Designing a nanobody against an HTH hxlR-type domain-containing protein

The target is an HTH hxlR-type domain-containing protein from Pseudomonadota, possibly a single domain of it: MSKLFDITLREDRVLLDLLGDKWTILVFGSLCDHQGRRRFNAIRRDISGISQKSLIQCLRRLERNGLVKRHVIDTAPLGVEYSFTELGRTLNEPVSSLLAWTAAYGGAVRAAQNAHDERISTFEQRDSRQSA

The starting nanobody, numbered sequentially along its chain like the target: QVQLQESGGGLVQPGGSLRLSCTASESLSILLQVGWYRQISGKERELVARINIGPGKIDYSDSVKGRFTITRDNTKNTVYLQMNSLKRGDTAVYYCNALKVLVSGEEDIWGQGTQVTVSS

The two are predicted to dock like this:
Amino acid sequence: MSKLFDITLREDRVLLDLLGDKWTILVFGSLCDHQGRRRFNAIRRDISGISQKSLIQCLRRLERNGLVKRHVIDTAPLGVEYSFTELGRTLNEPVSSLLAWTAAYGGAVRAAQNAHDERISTFEQRDSRQSA
Amino acid sequence: QVQLQESGGGLVQPGGSLRLSCTASESLSILLQVGWYRQISGKERELVARINIGPGKIDYSDSVKGRFTITRDNTKNTVYLQMNSLKRGDTAVYYCNALKVLVSGEEDIWGQGTQVTVSS
């Protein structure tokens, strides 16, 4: 494999860093759920626990990467709306599939977490007893 | 906007068979569940069969167990209902339903329905 073709892997990593933020996935999912178009305050309401600063940062990253466009809406007071670009729309299926996966398999993941934590707790109890 | 299109309904004799198809406008992988409901004239819509897309778990109503089989073809975004040993009581409009998870909830998606008539 030539070194020139490995440049694609580095570009893929940059995109994965963009999407690897939990807020960015949920912000994108909010747009997916509403035909790729949604007001700033509505996006914030869709996502429990997101701060205004985090939402602004996520949307700026998506805009910088050509995935969304920002629109000023002539209302009183002035509104802000975001929509998918044509490029952004291509992420609809991957993001929606990931959300479906988390809904379908979240219980299994939690069970695995609990089993792991129980094993670690038992090991720490034995280790503490021996060290004392 | 996922859309569901049913096909395969029609007229069949008691004891006969039909296969219903439900094709989604997007990949089945974005859906949590796909299933079939029916509405017998004068009654409420009732579950017939459903499949959880990820884990593959299937639920059947008691009235169709052993006679109906739900399957899927992910490459065609299609879920099938094979209906064997049909009875007059199976006469109904059959609806495809899908459940899509959203960031802030869930969305039920319904097809237009296809008529199945079991008559001698």
């Amino acid at each position: 494999m030539s070194k020139l073709f490995d440049i694609t892997l580095r570009e893929d990593r940059v995109l994965l860093d963009l999407l690897g933020d939990k807020w960015t996935i949920l912000v994108f999912g909010s747009l997916c759920d509403h035909q790729g178009r949604r007001r700033f305050n509505a996006i914030r309401r869709d996502i429990s626990g997101i701060s205004q600063k985090s939402l602004i940062q996520c949307l700026r990253r998506l805009e910088r990467n050509g995935l969304v466009k920002r629109h000023v809406i002539d209302t009183a007071p002035l509104g802000v709306e975001y929509s998918f670009t044509e490029l952004g729309r291509t992420l609809n299926e991957p993001v929606s599939s990931l959300l479906a996966w988390t809904a379908a398999y979240g219980g299994a993941v939690r069970a695995a977490q609990n089993a792991h934590d129980e094993r670690i707790s038992t090991f720490e109890q034995r280790d503490s007893r021996q060290s004392a | 906007q996922v859309q569901l299109q049913e096909s395969g309904g029609g007229l069949v004799q008691p004891g006969g068979s039909l296969r219903l198809s439900c094709t989604a406008s997007e990949s089945l992988s974005i859906l949590l569940q796909v299933g079939w409901y029916r509405q017998i004239s004068g009654k409420e819509r009732e579950l017939v069969a459903r499949i959880n897309i990820g884990p593959g778990k299937i639920d059947y109503s008691d009235s169709v167990k052993g006679r109906f089989t739900i399957t899927r073809d992910n490459t065609k975004n299609t879920v099938y209902l094979q209906m064997n040993s049909l009875k007059r009581g199976d006469t109904a409009v059959y609806y495809c339903n899908a459940l899509k998870v959203l960031v802030s909830g869930e969305e039920d998606i319904w097809g237009q329905g296809t008529q199945v008539t079991v008559s001698s």

All structures and binding effects described here are computed, and however reasonable they look, none has been measured.

What does V103Y, in the nanobody's CDR3, do to the starting design? Predicted affinity falls sharply. The valine rests against target G29 and D46 and makes a backbone hydrogen bond to target D33, whereas the tyrosine variant cannot be placed on the target with confidence. A plausible reading is that this spot has too little room for an aromatic ring. The starting design remains the reference, the best so far and the one on which the next round builds.

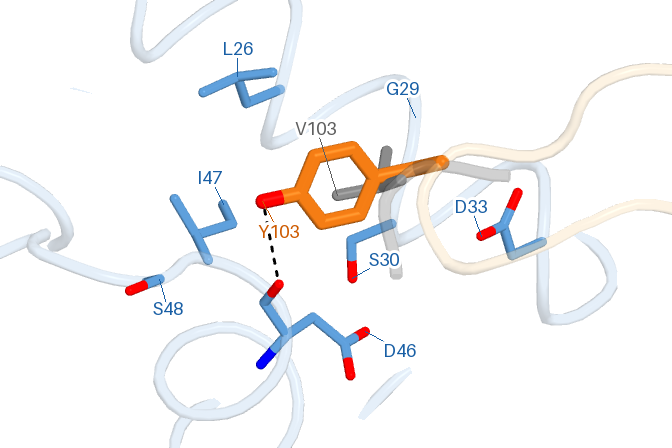
V103Y near target G29, D33 and D46, with the old side chain in gray, the new one in orange and target residues in blue. Only one of the repeated predictions is pictured each time, with dashes for its possible hydrogen bonds; the text follows the consensus of the predictions, so the two can differ.

How does the nanobody respond to L31V+L32V in CDR1? Predicted affinity is about the same. Position 31 only grazes target A100 with either side chain, while position 32 shifts from target A103 and A104 to A100 and A104. Elsewhere, binder S104 gains contact with target D46, but binder G54 loses its backbone hydrogen bond to target Y105, and binder I30 and V101 let go of target E93 and L99, respectively. The shorter side chains seem to be tolerated without adding anything, and the reference is unchanged.

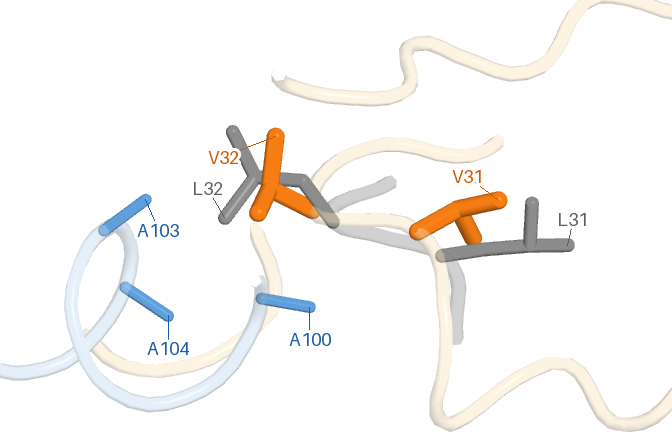
L31V+L32V with target A100, A103 and A104.

What happens with S27D in CDR1 and G54I in CDR2, made together? Predicted affinity decreases. In the reference, binder S27 hydrogen-bonds to target E93, and the backbone of binder G54 to target Y105. The variant has no reliable modelled arrangement to compare. An aspartate could repel the glutamate, and a β-branched isoleucine could restrict a loop that glycine leaves flexible, but this round cannot separate the two. Neither substitution is kept.

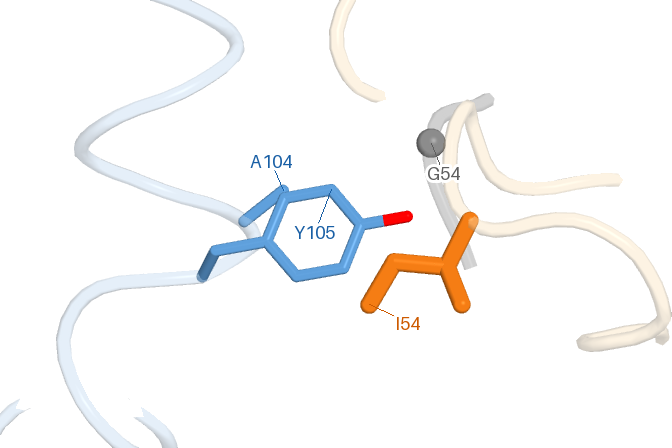
G54I beside target A104 and Y105.

What is the effect of L31S+L102A? Predicted affinity is far lower, and the way the variant sits on the target is uncertain. Binder L31 has only a glancing contact with target A100, while binder L102, in CDR3, lies against target D33. Both substitutions remove hydrophobic bulk, which might cost a direct contact, support for the loops, or both. The two leucines stay.

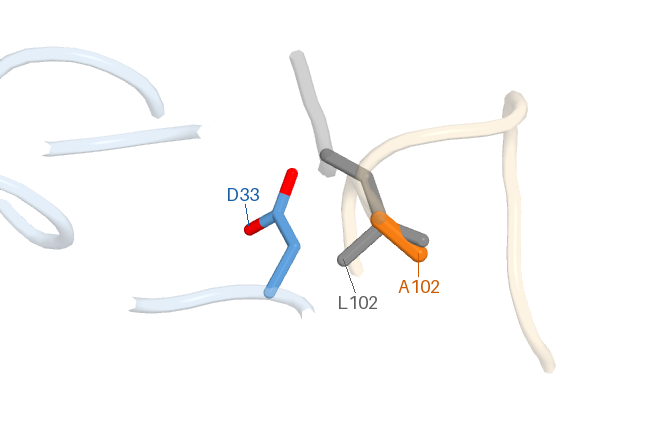
L102A near target D33, with the variant laid onto the earlier design's pose.

How does G54Y fare? Predicted affinity rises. Glycine offers only its backbone hydrogen bond to target Y105. That bond is absent in the variant, but the tyrosine lies against target A100, W101, A104 and Y105, a helical patch of small and aromatic side chains that looks well suited to a broad ring. Binder E26 also gains a hydrogen bond to target N92 and binder S104 meets target D46, while binder V101 loses touch with target L99. Covering the patch is the likely source of the gain, and this variant becomes the reference.

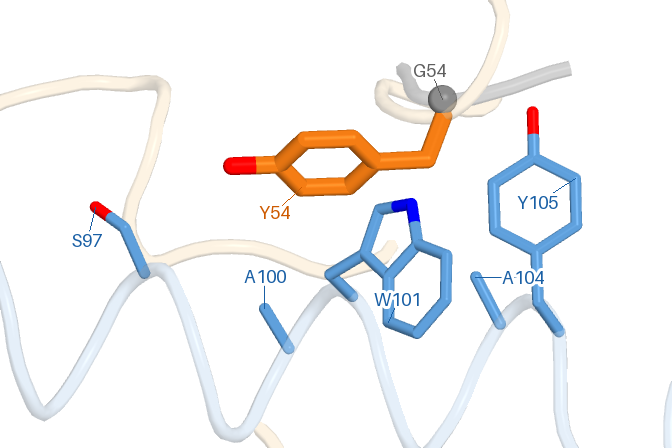
G54Y with target S97, A100, W101, A104 and Y105.

What follows from L31G+Y54I? There is a large decrease in predicted affinity, with no trustworthy model of the complex. The pair removes the ring that covers the patch around target W101 and Y105, along with a leucine that just brushes target A100. Isoleucine may be the wrong shape for the patch, and glycine may loosen CDR1, though their shares of the loss are unknown. The reference keeps L31 and Y54.

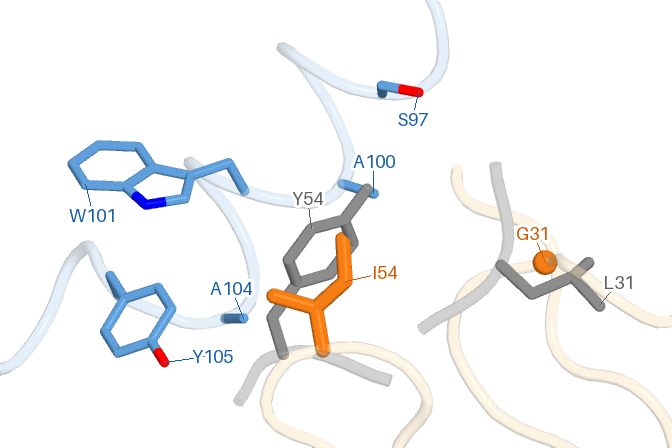
L31G+Y54I alongside target A100, W101, A104 and Y105.

What does V103I, which adds a single carbon, bring? Predicted affinity is lower. The isoleucine preserves the backbone hydrogen bond to target D33 and the contacts with target G29 and D46, and it trades target S30 for L26 and L99. Its neighbor, binder S104, comes away from target D46. Reaching further into hydrophobic surface evidently does not guarantee a gain. Together with the tyrosine result, this suggests a snug site where anything larger than valine disturbs the loop. V103 is retained.

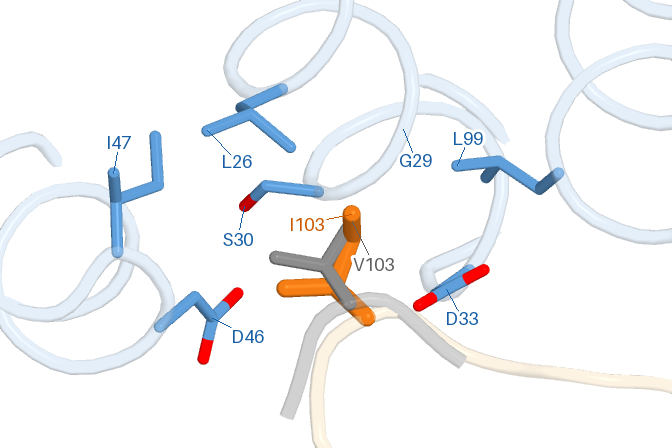
V103I among target L26, G29, S30, D33, D46 and L99.

How does E26D+Y54N compare with the reference? Predicted affinity falls. In CDR1, the shorter aspartate loses the glutamate's hydrogen bond to target N92 and finds no lasting partner. In CDR2, asparagine touches and hydrogen-bonds to target Y105 but leaves A100, W101 and A104 uncovered. Binder V101 regains contact with target L99. Both new side chains reach less of the target than the old ones, so either could account for the loss, and the pair is dropped.

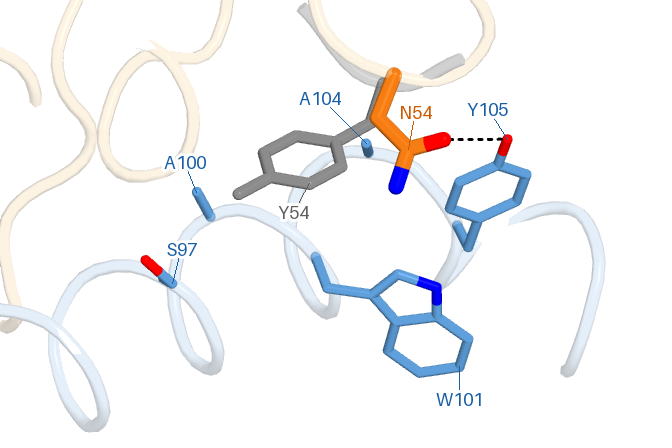
Y54N with target A100, W101, A104 and Y105.

What comes of S29L+V101L? Predicted affinity decreases steeply, and no dependable binding geometry emerges. In the reference, binder S29 in CDR1 hydrogen-bonds to target E93 and S97, and binder V101 in CDR3 sits against target A100 and A103. A leucine side chain cannot replace the serine's hydrogen bonds, which is one possible cause, but an effect at position 101 cannot be excluded. The reference stands.

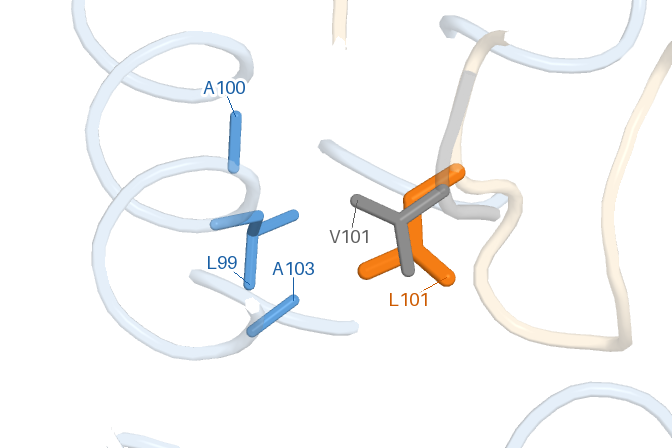
V101L near target L99, A100 and A103.

What does L31I+L32G do in CDR1? Predicted affinity is much lower, and the variant's position on the target is in doubt. Binder L31 only skims target A100, while binder L32 contacts target A104. Glycine takes that side chain away altogether and makes the backbone more flexible. Since valines at both positions are tolerated in an earlier round, the glycine is the likelier cause, although it is not tested alone. Neither substitution is carried forward.

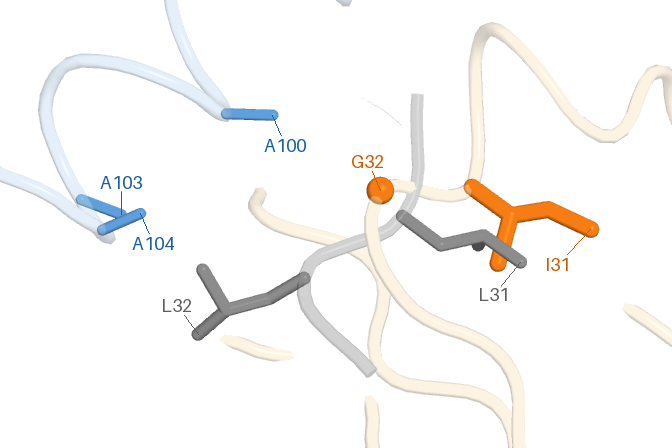
L31I+L32G beside target A100, A103 and A104.

Does V101N alter the picture? Predicted affinity is essentially unchanged. The asparagine keeps the valine's contact with target A103 and gives up A100, while binder L32 moves from target A104 to A100. Position 101 therefore seems not to need a hydrophobic side chain, perhaps because L32 can cover some of the same surface. With no clear gain, the reference keeps its valine.

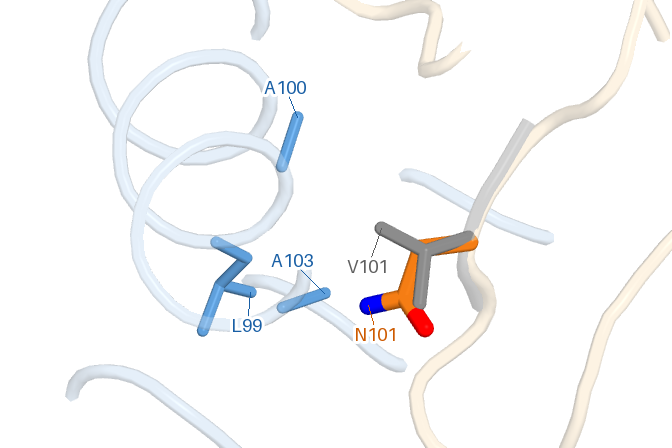
V101N with target L99, A100 and A103.

What about L32M? Predicted affinity decreases. The leucine contacts target A104, and the methionine contacts A103 instead. That small shift does little to explain the result. One possibility is that a compact, branched side chain settles against these alanines more readily than a long, flexible one, which would also fit the tolerance of valine. Leucine stays.

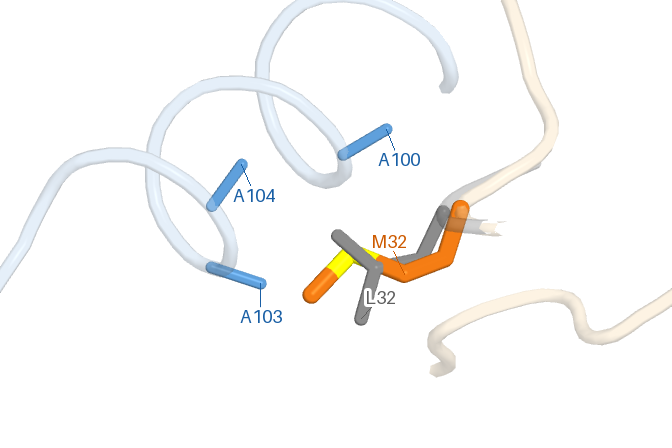
L32M next to target A100, A103 and A104.

Where does P55E+V101R, spanning CDR2 and CDR3, lead? Predicted affinity increases. The glutamate lies against target Y105, which the proline scarcely reaches, and the arginine keeps contact with target A103 while releasing A100. Binder L32 moves from target A104 to A100. Binder Y54 gains a hydrogen bond to the backbone of target S97, and its own backbone again bonds to target Y105. Removing the proline may let CDR2 settle more closely, but the credit cannot be divided between the substitutions. Both enter the new reference.

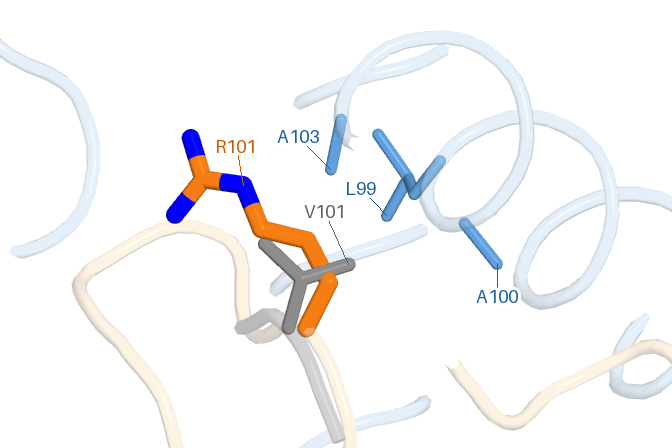
V101R with target L99, A100 and A103.

What is the result of S27D+S29I in CDR1? Predicted affinity falls a long way. Binder S27's hydrogen bond to target E93 gives way to an aspartate that puts its negative charge close to that glutamate. At position 29, isoleucine still touches target S97 but loses the serine's hydrogen bonds to it. Binder E26 also loses its bond to target N92. Charge repulsion and missing hydrogen bonds probably both matter, which suggests that this stretch of target helix suits small, neutral, polar partners. Both serines are kept.

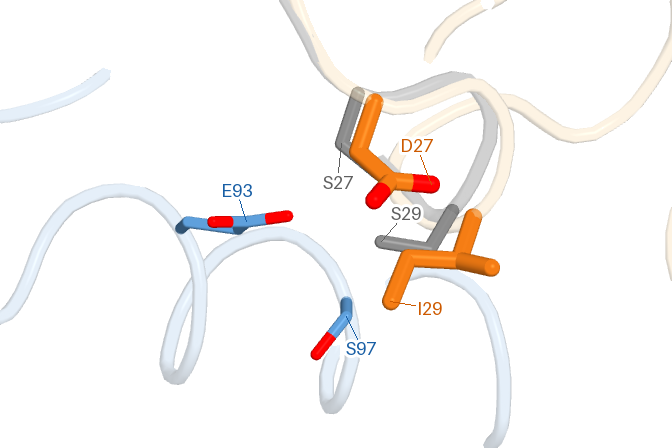
S27D+S29I facing target E93 and S97.

How does Y54L perform? Predicted affinity is lower. Leucine still contacts target A100, W101, A104 and Y105 and retains the backbone hydrogen bond to Y105. What disappears is the hydrogen bond to the backbone of target S97. Because this substitution is made alone, it shows that tyrosine offers something an aliphatic side chain does not, probably its hydroxyl and perhaps also the fit of a flat ring. Y54 remains in the reference.

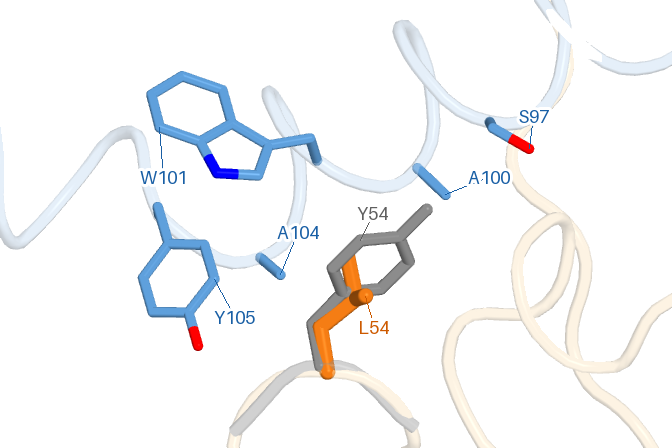
Y54L with target S97, A100, W101, A104 and Y105.

What does K57Y, further along CDR2, contribute? Predicted affinity stays about level. Neither the lysine nor the tyrosine makes a persistent contact with the target, so the ring presumably has no surface to cover here. The substitution is left out.

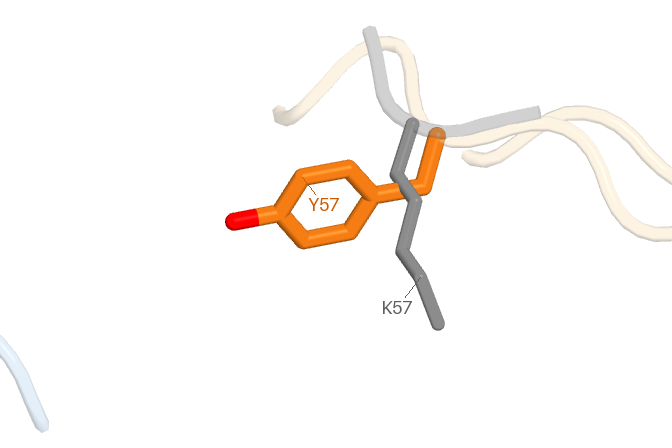
K57Y, with no target residue close enough to be drawn.

What happens with G56D+E107R? Predicted affinity is higher. Position 56 in CDR2 has no stable target contact before or after. In CDR3, a glutamate that also lacks one becomes an arginine that hydrogen-bonds to the backbone of target D33. A positive charge should also suit the surroundings of that aspartate better than a negative one. The contacts point toward E107R, but an indirect effect of G56D remains possible, and both are carried forward.

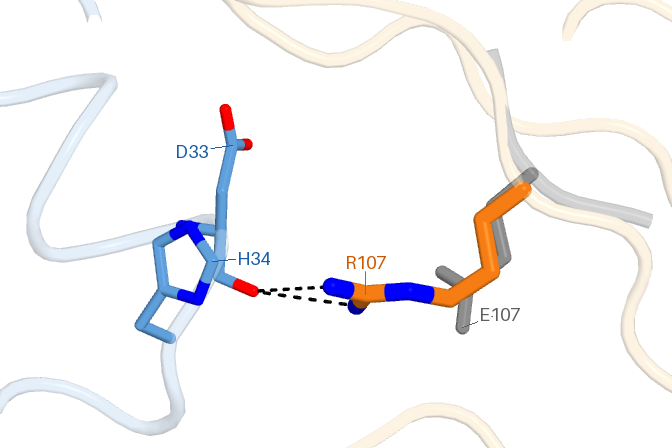
E107R near target D33 and H34.

This variant, G54Y+P55E+G56D+V101R+E107R relative to the start, is the best overall. Its predicted affinity is far higher than the starting nanobody's, and its interface is modelled with confidence.

The final sequence: QVQLQESGGGLVQPGGSLRLSCTASESLSILLQVGWYRQISGKERELVARINIYEDKIDYSDSVKGRFTITRDNTKNTVYLQMNSLKRGDTAVYYCNALKRLVSGERDIWGQGTQVTVSS

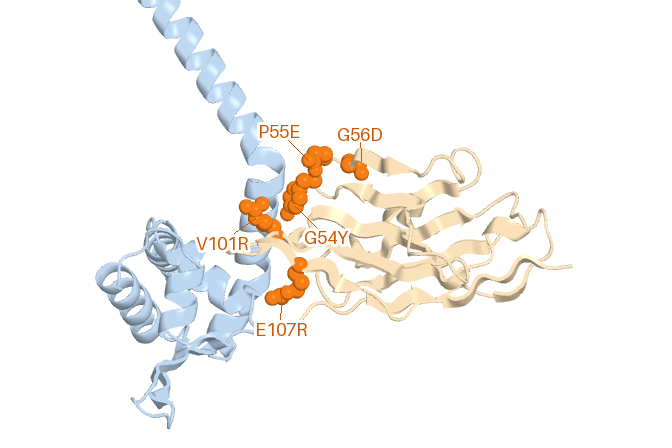
The whole final complex, with the target in pale blue, the nanobody in pale orange and the side chains that differ from the start as orange spheres.

Along the target's helical surface, the predictions favor polar partners near N92, E93 and S97 and nonpolar cover from A100 to Y105. Binder E26 has the length to reach target N92, the small serines at 27 and 29 hydrogen-bond to target E93 and S97, and binder I30 rests against target E93 and S96. Leucine at 32 suits the target's alanines. Tyrosine at 54 gives the only gain traced to a single substitution, covering the patch around target W101 and Y105 while bonding to the backbone of S97. Position 101 is more permissive, accepting asparagine and, alongside E55, arginine.

Around target G29, D33 and D46, the predictions favor a compact valine at binder position 103, flanked by L102 and S104, with R107 reaching the backbone of target D33. They argue against enlarging V103 and against replacing L32 with methionine or Y54 with leucine. On the less direct evidence of paired substitutions, they also disfavor a negative charge at 27 beside target E93, a bulky hydrophobic residue at 29, and trimming the leucines at 31, 32 or 102 down to very small side chains.